# Reshaping a minibinder's grip on a cold shock domain protein

The target is a cold shock domain protein from Flavobacteriaceae, a member of a family best known for binding single-stranded nucleic acids. The binder is a 73-residue minibinder.

Target sequence: MIKQIIKKLINTNKTNTMKEGTVKFFNNAKGFGFIKLNDSDEEIFVHSTNLIDDIKEDDKVKFDVEQGDKGLSAVKVSLI

Starting binder sequence: QSPEEERRIRRVLRRAIRILRRQGRPRLVRFFERLLRRAERREGLADITVRERPNRVWIYIEGEGIFDIREDQ

Structure prediction before any mutation:
């Protein structure tokens, strides 16, 4: 009868923002790159500090999208 | 950085300023105008990387991060 189960389900909905894409490029010297989303022509920025795995051109990745005051960024980026 | 890349960076900075003026973002306009003046005084552009699409620009600045500037509202 306690509503703690509903609260837990709401917290799991944050994972619904998980996206998949293909790395367009990653500049190792400067520590950034871009990912093309699978379901559109959209591209999203990624910084090396937000990588779980090292990535390179054409790698398939999964990630969350973070909206900042300067725009969108990929975070928690890992290989599929 | 090559002279061609420096010209491209300046062009993209000017495009960003035009977009931000239309959007009514004067603090960002002043920021990018200062950055453009730095570039014209040859104080180095190695910390700046740009990427363009027809309705969008990205400007990456070391120490500041990414600016994702869209033409559409």
């Amino acid at each position: 009868m306690i509503k703690q189960i509903i609260k837990k389900l709401i917290n799991t909905n944050k994972t619904n923002t998980m996206k998949e894409g293909t790395v367009k490029f990653f500049n190792n010297a400067k520590g950034f790159g871009f990912i093309k989303l699978n379901d559109s022509d959209e591209e999203i920025f990624v910084h090396s500090t937000n990588l779980i795995d090292d990535i390179k051109e054409d790698d398939k990745v999964k990630f969350d999208v973070e909206q900042g005051d300067k725009g969108l960024s990929a975070v928690k980026v890992s290989l599929i | 950085q090559s002279p061609e890349e420096e010209r491209r960076i300046r062009r993209v900075l000017r495009r960003a300023i035009r977009i931000l003026r239309r959007q009514g973002r004067p603090r960002l306009v002043r920021f990018f105008e200062r950055l453009l003046r730095r570039a014209e005084r040859r104080e180095g552009l190695a910390d700046i990387t740009v990427r363009e699409r027809p309705n969008r620009v990205w400007i990456y600045i070391e120490g500041e991060g990414i600016f994702d500037i869209r033409e559409d509202q």

The target site is a strand surface with aromatic residues, Phe25, Phe32, Phe34 and Phe45, beside the charged residues Lys24 and Glu43. Gly71, Leu72 and Ser73 form another strand edge, and loops add Lys30, Asp41, Glu42 and Lys70.

The starting binder meets this site with three strands. On strand 1, binder Thr49 touches Phe32, Arg51 lies against Phe25 and Phe34 while pairing with Glu43, and Arg53 also pairs with Glu43. On strand 2, Arg56, Trp58 and Tyr60 face Glu42, Phe34 and Phe45 respectively, among other contacts. Strand 3 runs along Lys70.

Every structure and every outcome here is computed, not measured at the bench. Each variant is compared with the reference, meaning the best design so far.

## 1. W58I

Can you please tell me, is the W58I variant better, worse, or the same as the reference for binding the target?

Result: Far worse, by prediction, so the reference stays as it was. Binder Trp58, in the middle of strand 2, lies against the target's Phe34 and Glu43. With isoleucine there, the model no longer places the binder reliably, so no new contacts can be read. A likely reason is that isoleucine is greasy but lacks the broad aromatic surface of tryptophan.

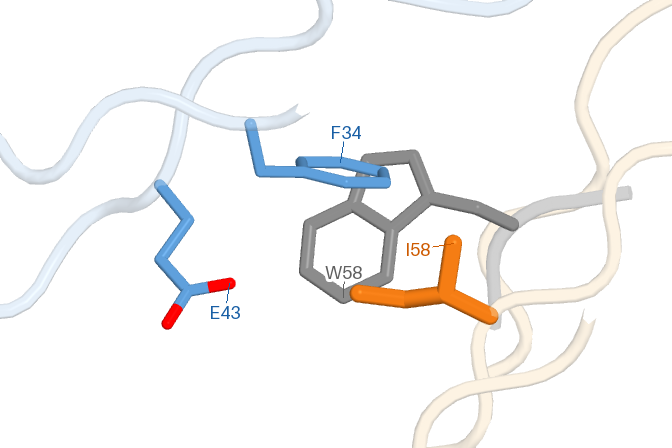
Close-up of W58I, with the old side chain gray, the new one orange, and target residues Phe34 and Glu43 blue. Dashes in these pictures mark polar contacts in a single prediction; a bond that most other predictions lack is treated as absent in the text.

## 2. R51P and F67S

Does combining R51P with F67S do anything to binding at all?

Result: Yes, it is predicted to weaken it, and the reference is kept. Binder Arg51 on strand 1 touches target Phe25 and Phe34 and forms a salt bridge with Glu43; binder Phe67 on strand 3 covers Lys70. The variant's predicted pose is too uncertain to show what replaces these contacts. Proline cannot supply arginine's positive charge, which may contribute, but the pair doesn't reveal which change does the harm.

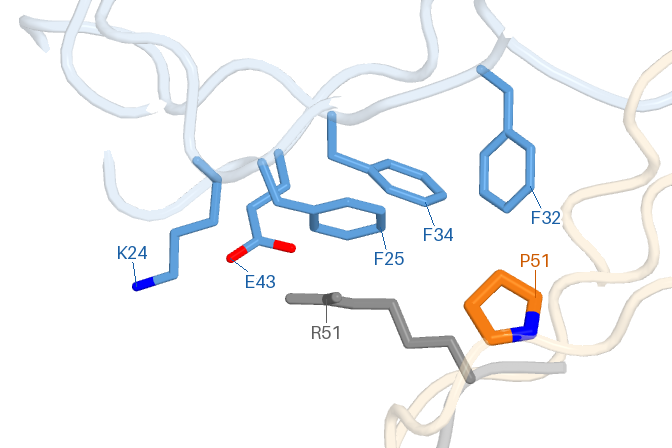
Close-up of R51P, with target residues Lys24, Phe25, Phe32, Phe34 and Glu43 drawn.

## 3. R51G and D68E

Explain what R51G and D68E, made together, do to the binding of the binder.

Result: They are expected to impair it badly; the reference doesn't change. Glycine removes the whole Arg51 side chain, and with it the means to pair with target Glu43 or cover Phe25 and Phe34. Binder Asp68, on strand 3, bonds backbone to backbone with Lys70, and glutamate keeps its negative charge. The loss of Arg51 looks the likelier cause, but without a dependable pose or a separate test, that remains an inference.

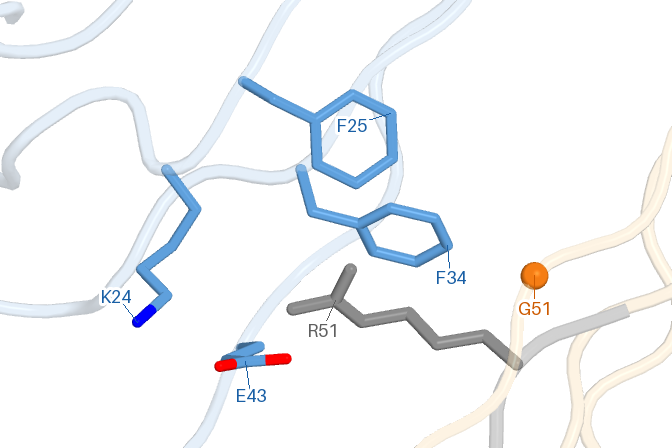
Close-up of R51G, with target residues Lys24, Phe25, Phe34 and Glu43 drawn.

## 4. Y60M and I66M

Can you please tell me, is the variant carrying Y60M and I66M better, worse, or the same as the reference for binding the target?

Result: Better, by prediction, and it becomes the new reference. Binder Tyr60 on strand 2 touches target Phe32, Phe45 and His47; Met60 trades His47 for Phe34, so it now meets three phenylalanines. On strand 3, residue 66 stays against Phe45. Elsewhere, binder Arg56 loses a hydrogen bond to the backbone of Glu43, and binder Glu64 loses its salt bridge with Lys70. Methionine's long, flexible, greasy side chain plausibly suits this aromatic patch, though the two changes can't be credited separately.

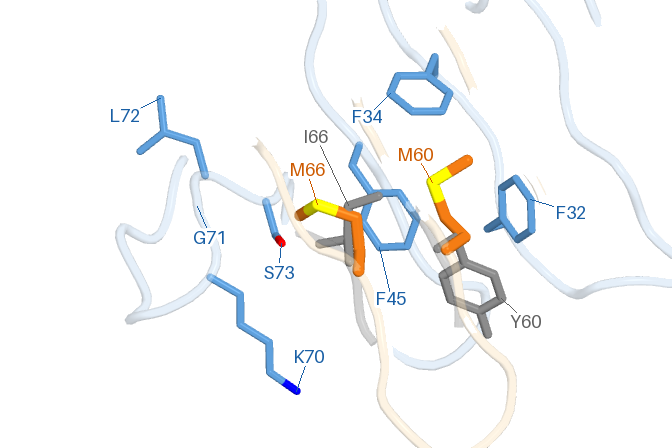
Close-up of Y60M and I66M, with target residues Phe32, Phe34, Phe45, Lys70, Gly71, Leu72 and Ser73 drawn.

## 5. T49I and W58L

Does the pairing of T49I with W58L do anything to binding at all?

Result: Yes, it is predicted to weaken it greatly, and the reference stands. Binder Thr49 on strand 1 hydrogen-bonds to target Lys30 and sits against Phe32, while Trp58 covers Phe34 and Glu43. The model gives no trustworthy arrangement for the replacements. Leucine, like isoleucine in the first variant, lacks tryptophan's aromatic ring, which may explain part of the loss; the share due to T49I is unknown.

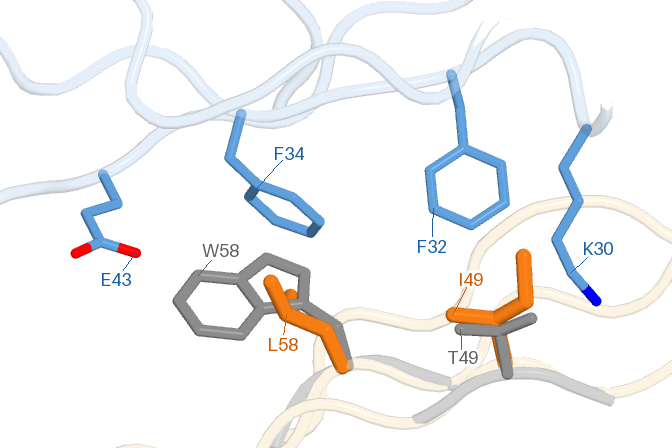
Close-up of T49I and W58L, laid onto the earlier design's pose, with target residues Lys30, Phe32, Phe34 and Glu43 drawn.

## 6. T49H

Explain what T49H does to the binding of the binder.

Result: It is predicted to impair binding, so the reference is retained. His49 still rests on target Phe32 and now also lies against Lys30, but the hydrogen bond from Thr49 to Lys30 is gone. Nearby, binder Glu62 picks up a salt bridge with that same lysine. The count of partners doesn't account for the decline; one possibility is that histidine is simply bulkier than this spot prefers.

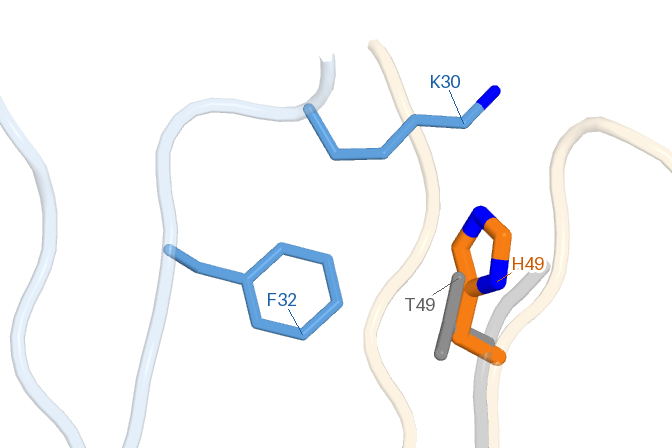
Close-up of T49H, with target residues Lys30 and Phe32 drawn.

## 7. T49I and M66Y

Can you please tell me, is the variant with T49I and M66Y better, worse, or the same as the reference for binding the target?

Result: Far worse, by prediction, and the reference remains in place. Thr49 gives up its place beside target Lys30 and Phe32 to a greasy side chain that cannot hydrogen-bond. Met66, which touches Phe45 from strand 3, becomes a larger, more rigid tyrosine. Since the binder's predicted position is unreliable, neither new contact can be judged, and the damage can't be assigned to one change.

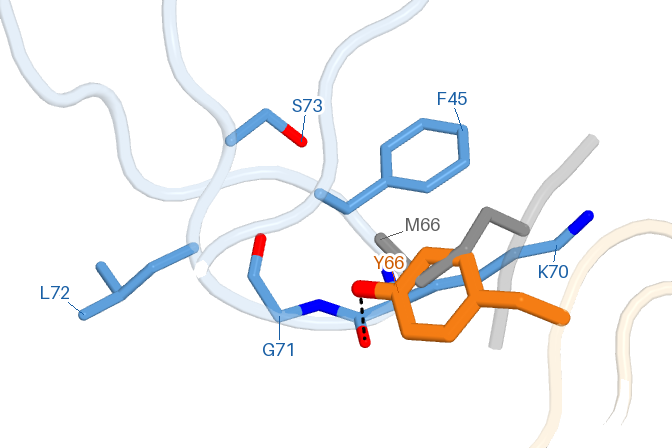
Close-up of M66Y, with target residues Phe45, Lys70, Gly71, Leu72 and Ser73 drawn.

## 8. R51W and W58R

Does swapping these two residues, through R51W and W58R, do anything to binding at all?

Result: Yes, it is predicted to weaken it severely; the reference carries on. The variant has the same arginine and tryptophan as before, but in exchanged positions on strands 1 and 2. The model can't settle on how they would meet target Phe25, Phe34 and Glu43. The inference is that position matters as well as composition: the charge seems to be needed at 51 and the aromatic ring at 58.

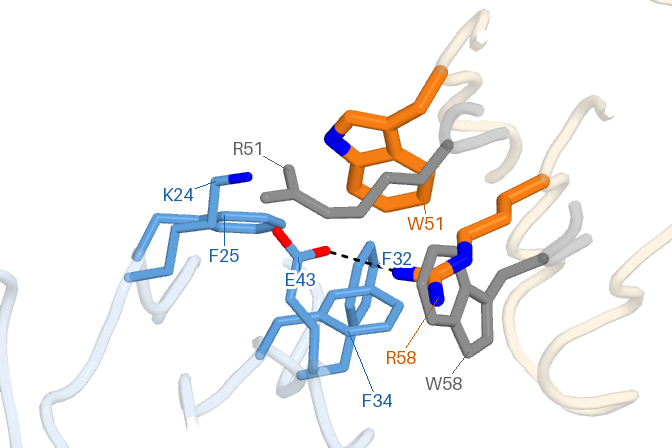
Close-up of R51W and W58R, with target residues Lys24, Phe25, Phe32, Phe34 and Glu43 drawn.

## 9. A46E and W58A

Explain what A46E together with W58A does to the binding of the binder.

Result: The two are expected to impair it strongly, and the reference is unchanged. Binder Ala46 lies in a loop, where its backbone hydrogen-bonds to target Lys30. Trp58 again loses its aromatic bulk, this time to a tiny alanine that can cover little of Phe34 or Glu43. That is the more likely problem, but A46E isn't tested alone and the predicted complex is too unsure to separate them.

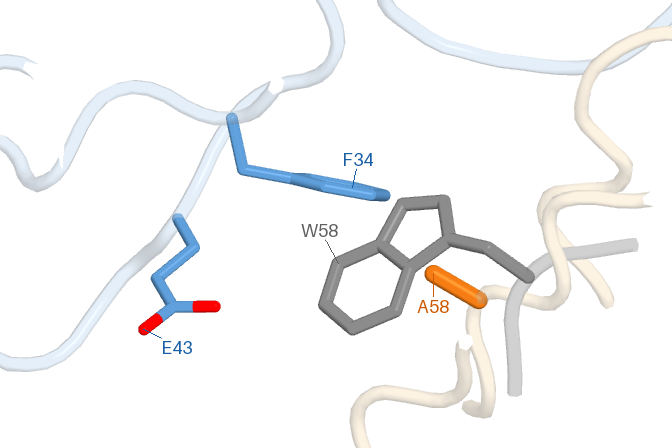
Close-up of W58A, with target residues Phe34 and Glu43 drawn.

## 10. T49F and R51L

Can you please tell me, is the variant with T49F and R51L better, worse, or the same as the reference for binding the target?

Result: Far worse, by prediction, so it is set aside and the reference kept. Both changes put greasy side chains on strand 1, facing a site rich in phenylalanine. Yet Leu51 cannot pair with target Glu43 as Arg51 does, which probably costs something. Phe49 is also much larger than threonine. No firm pose emerges, so the two effects stay entangled.

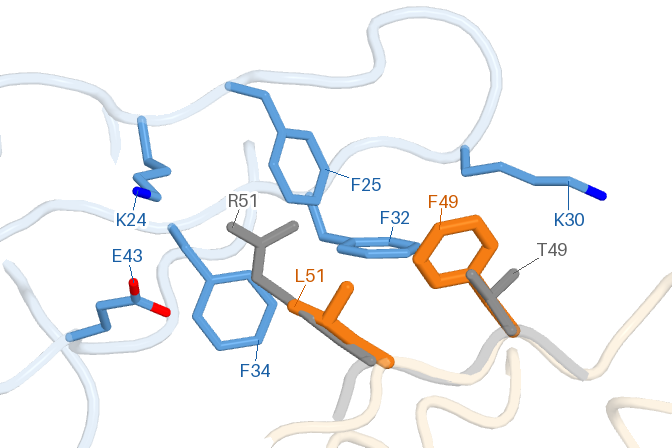
Close-up of T49F and R51L, with target residues Lys24, Phe25, Lys30, Phe32, Phe34 and Glu43 drawn.

## 11. G65Q

Does G65Q do anything to binding at all?

Result: Yes, it is predicted to weaken it by a large margin, and the reference holds. Binder Gly65, on strand 3, makes only a marginal contact with target Lys70, and Gln65 does no more. The change shows next door: binder Glu64 loses its backbone hydrogen bond to Lys70 and leans on His47 instead. Perhaps a side chain at 65 takes up room that glycine leaves free, disturbing the strand.

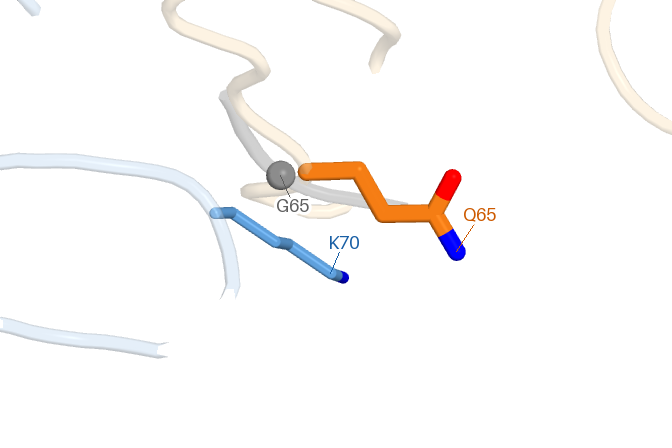
Close-up of G65Q, with target residue Lys70 drawn.

## 12. A46Y

Explain what A46Y does to the binding of the binder.

Result: It is predicted to leave binding about unchanged, and the reference isn't replaced. In this loop, Ala46 offers target Lys30 a backbone hydrogen bond. Tyr46 loses that bond and only grazes the lysine. The large ring finds no clear partner, and losing the bond appears to cost little, which suggests the contact isn't essential.

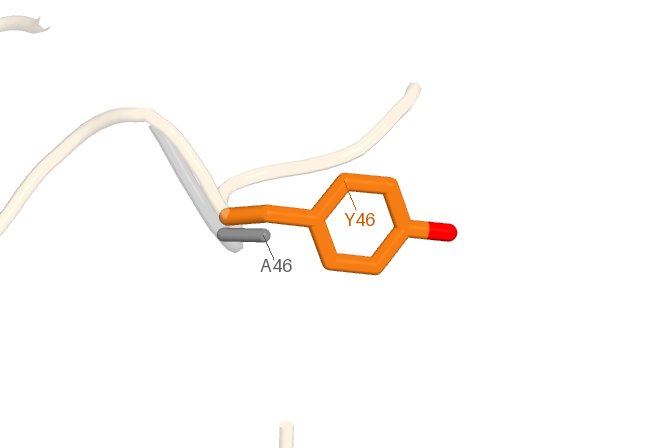
Close-up of A46Y, with no target residue close enough to be drawn.

## 13. R70M

Can you please tell me, is the R70M variant better, worse, or the same as the reference for binding the target?

Result: Better, by prediction, and the reference now carries Met70. Binder Arg70, near the end of strand 3, pairs with target Glu42. Met70 gives up that salt bridge and settles against Ile2 and Ile6, near the target's start. Binder Asp68 also gains a side-chain hydrogen bond to the backbone of Leu72. A greasy side chain suits two isoleucines, a likely reason for the gain.

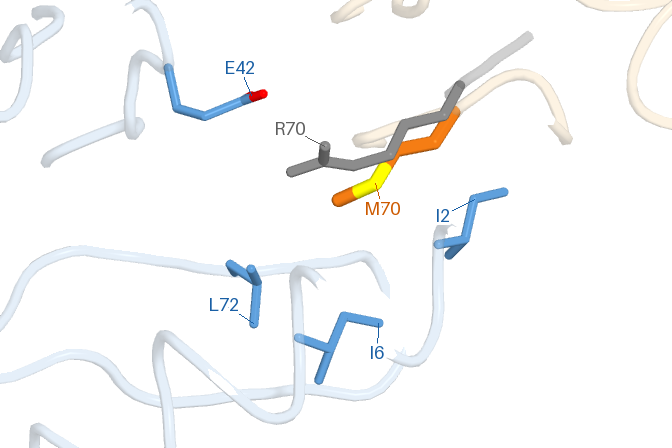
Close-up of R70M, with target residues Ile2, Ile6, Glu42 and Leu72 drawn.

## 14. E62D

Does E62D do anything to binding at all?

Result: Not really; it is predicted to be about neutral, and the reference stays. Glu62, in a binder loop, has no steady partner, whereas Asp62 forms a salt bridge with target Lys30. Ala46 regains its backbone bond to Lys30, but Thr49 loses its own bond there, and Asp68 loses the one to Leu72's backbone. Gains and losses may roughly cancel.

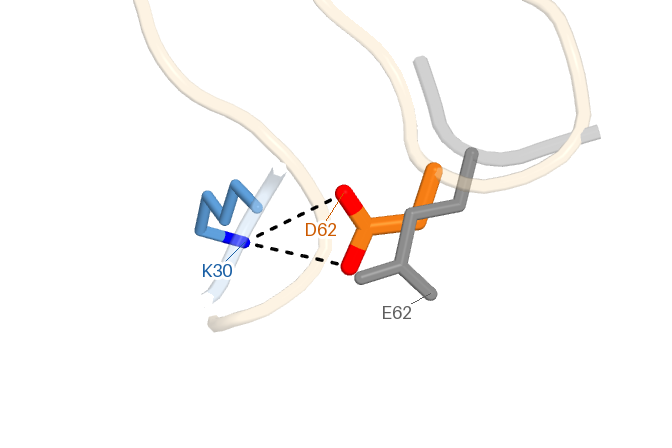
Close-up of E62D, with target residue Lys30 drawn.

## 15. D68V and Q73N

Explain what D68V and Q73N, made together, do to the binding of the binder.

Result: They are predicted to impair it greatly, and the reference is kept. Asp68 bonds to target Lys70 through its backbone, touches Gly71, and reaches Leu72's backbone with its side chain. Valine cannot make that last bond, a plausible cause of trouble. Binder Gln73, in the end loop, touches Met1, and its part in the loss is unresolved because the variant has no reliable pose.

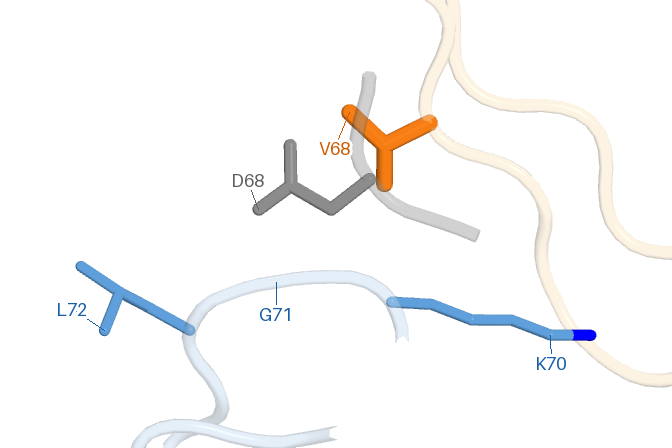
Close-up of D68V, with target residues Lys70, Gly71 and Leu72 drawn.

## 16. T49H, on the newer reference

Can you please tell me, is the T49H variant better, worse, or the same as the reference for binding the target, now that Met70 is present?

Result: Far worse, by prediction, so Thr49 stays in the reference. His49 again lies against target Lys30 and Phe32 without threonine's hydrogen bond, and Glu62 again pairs with Lys30. This time Asp68 also loses its bond to Leu72's backbone. Histidine's extra bulk remains a possible reason, and the newer background doesn't rescue it.

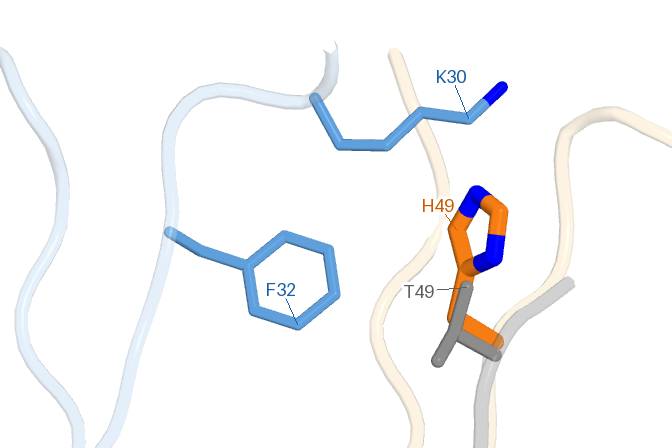
Close-up of T49H in the newer background, with target residues Lys30 and Phe32 drawn.

## 17. E62D and D68E

Does joining E62D with D68E do anything to binding at all?

Result: Yes, it is predicted to strengthen it, and this variant becomes the reference. Asp62 pairs with target Lys30, and Ala46's backbone bonds there too, while Thr49 gives up its bond. Glu68 keeps all of Asp68's contacts with Lys70, Gly71 and Leu72. Met66 adds Gly71, and Met70 loses Ile2. E62D alone is about neutral, so the gain depends on D68E being present, but D68E alone is untested here and the contacts don't fully explain the improvement.

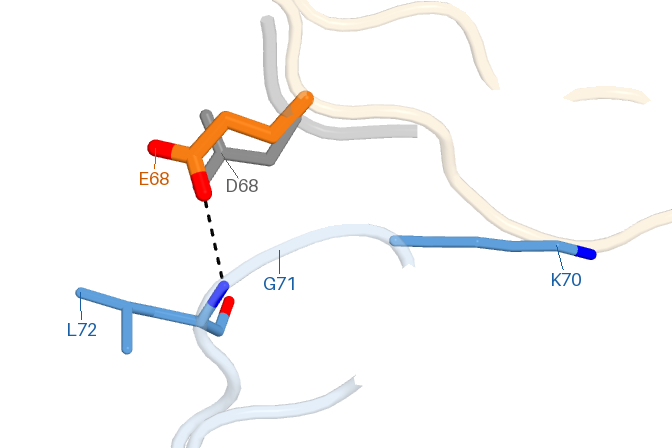
Close-up of D68E, with target residues Lys70, Gly71 and Leu72 drawn.

## What this target wants from a binder

The last variant is the overall best, predicted to be far better than the starting design. It carries Y60M, I66M, R70M, E62D and D68E.

Final binder sequence: QSPEEERRIRRVLRRAIRILRRQGRPRLVRFFERLLRRAERREGLADITVRERPNRVWIMIDGEGMFEIMEDQ

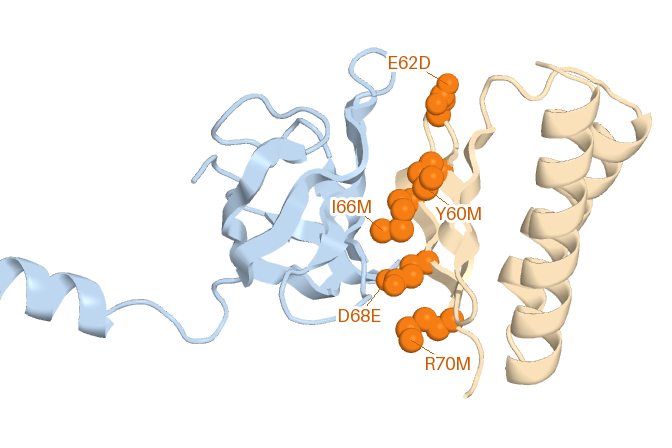
The whole final complex, with the target pale blue, the binder pale orange, and the side chains that differ from the start shown as orange spheres.

The predictions favor an aromatic side chain at binder position 58, against target Phe34 and Glu43. Isoleucine alone fails there, and leucine, arginine and alanine fail in pairs. They also favor arginine at 51, which combines contact with Phe25 and Phe34 and a charge for Glu43; every replacement does poorly, though always alongside another change. Arg53 and Arg56 pair with Glu43 and Glu42 in the final model, but neither is tested.

Methionine is favored at 60 and 66 as a pair, facing the phenylalanines, and at 70, where a greasy side chain outdoes a salt bridge. Position 49 favors small, polar threonine: histidine loses twice, and isoleucine and phenylalanine fare badly in combinations. Its hydrogen bond to Lys30 seems dispensable, since the best design lacks it.

On strand 3, glycine is favored at 65, and an acidic side chain at 68 that can reach Leu72's backbone; valine there fails, but only in a pair. Near Lys30, positions 46 and 62 look more tolerant, with a negative charge at 62 a reasonable choice. What the predictions advise against is trading away Trp58 or Arg51, adding bulk at 49 or 65, and assuming that more contacts always mean tighter binding.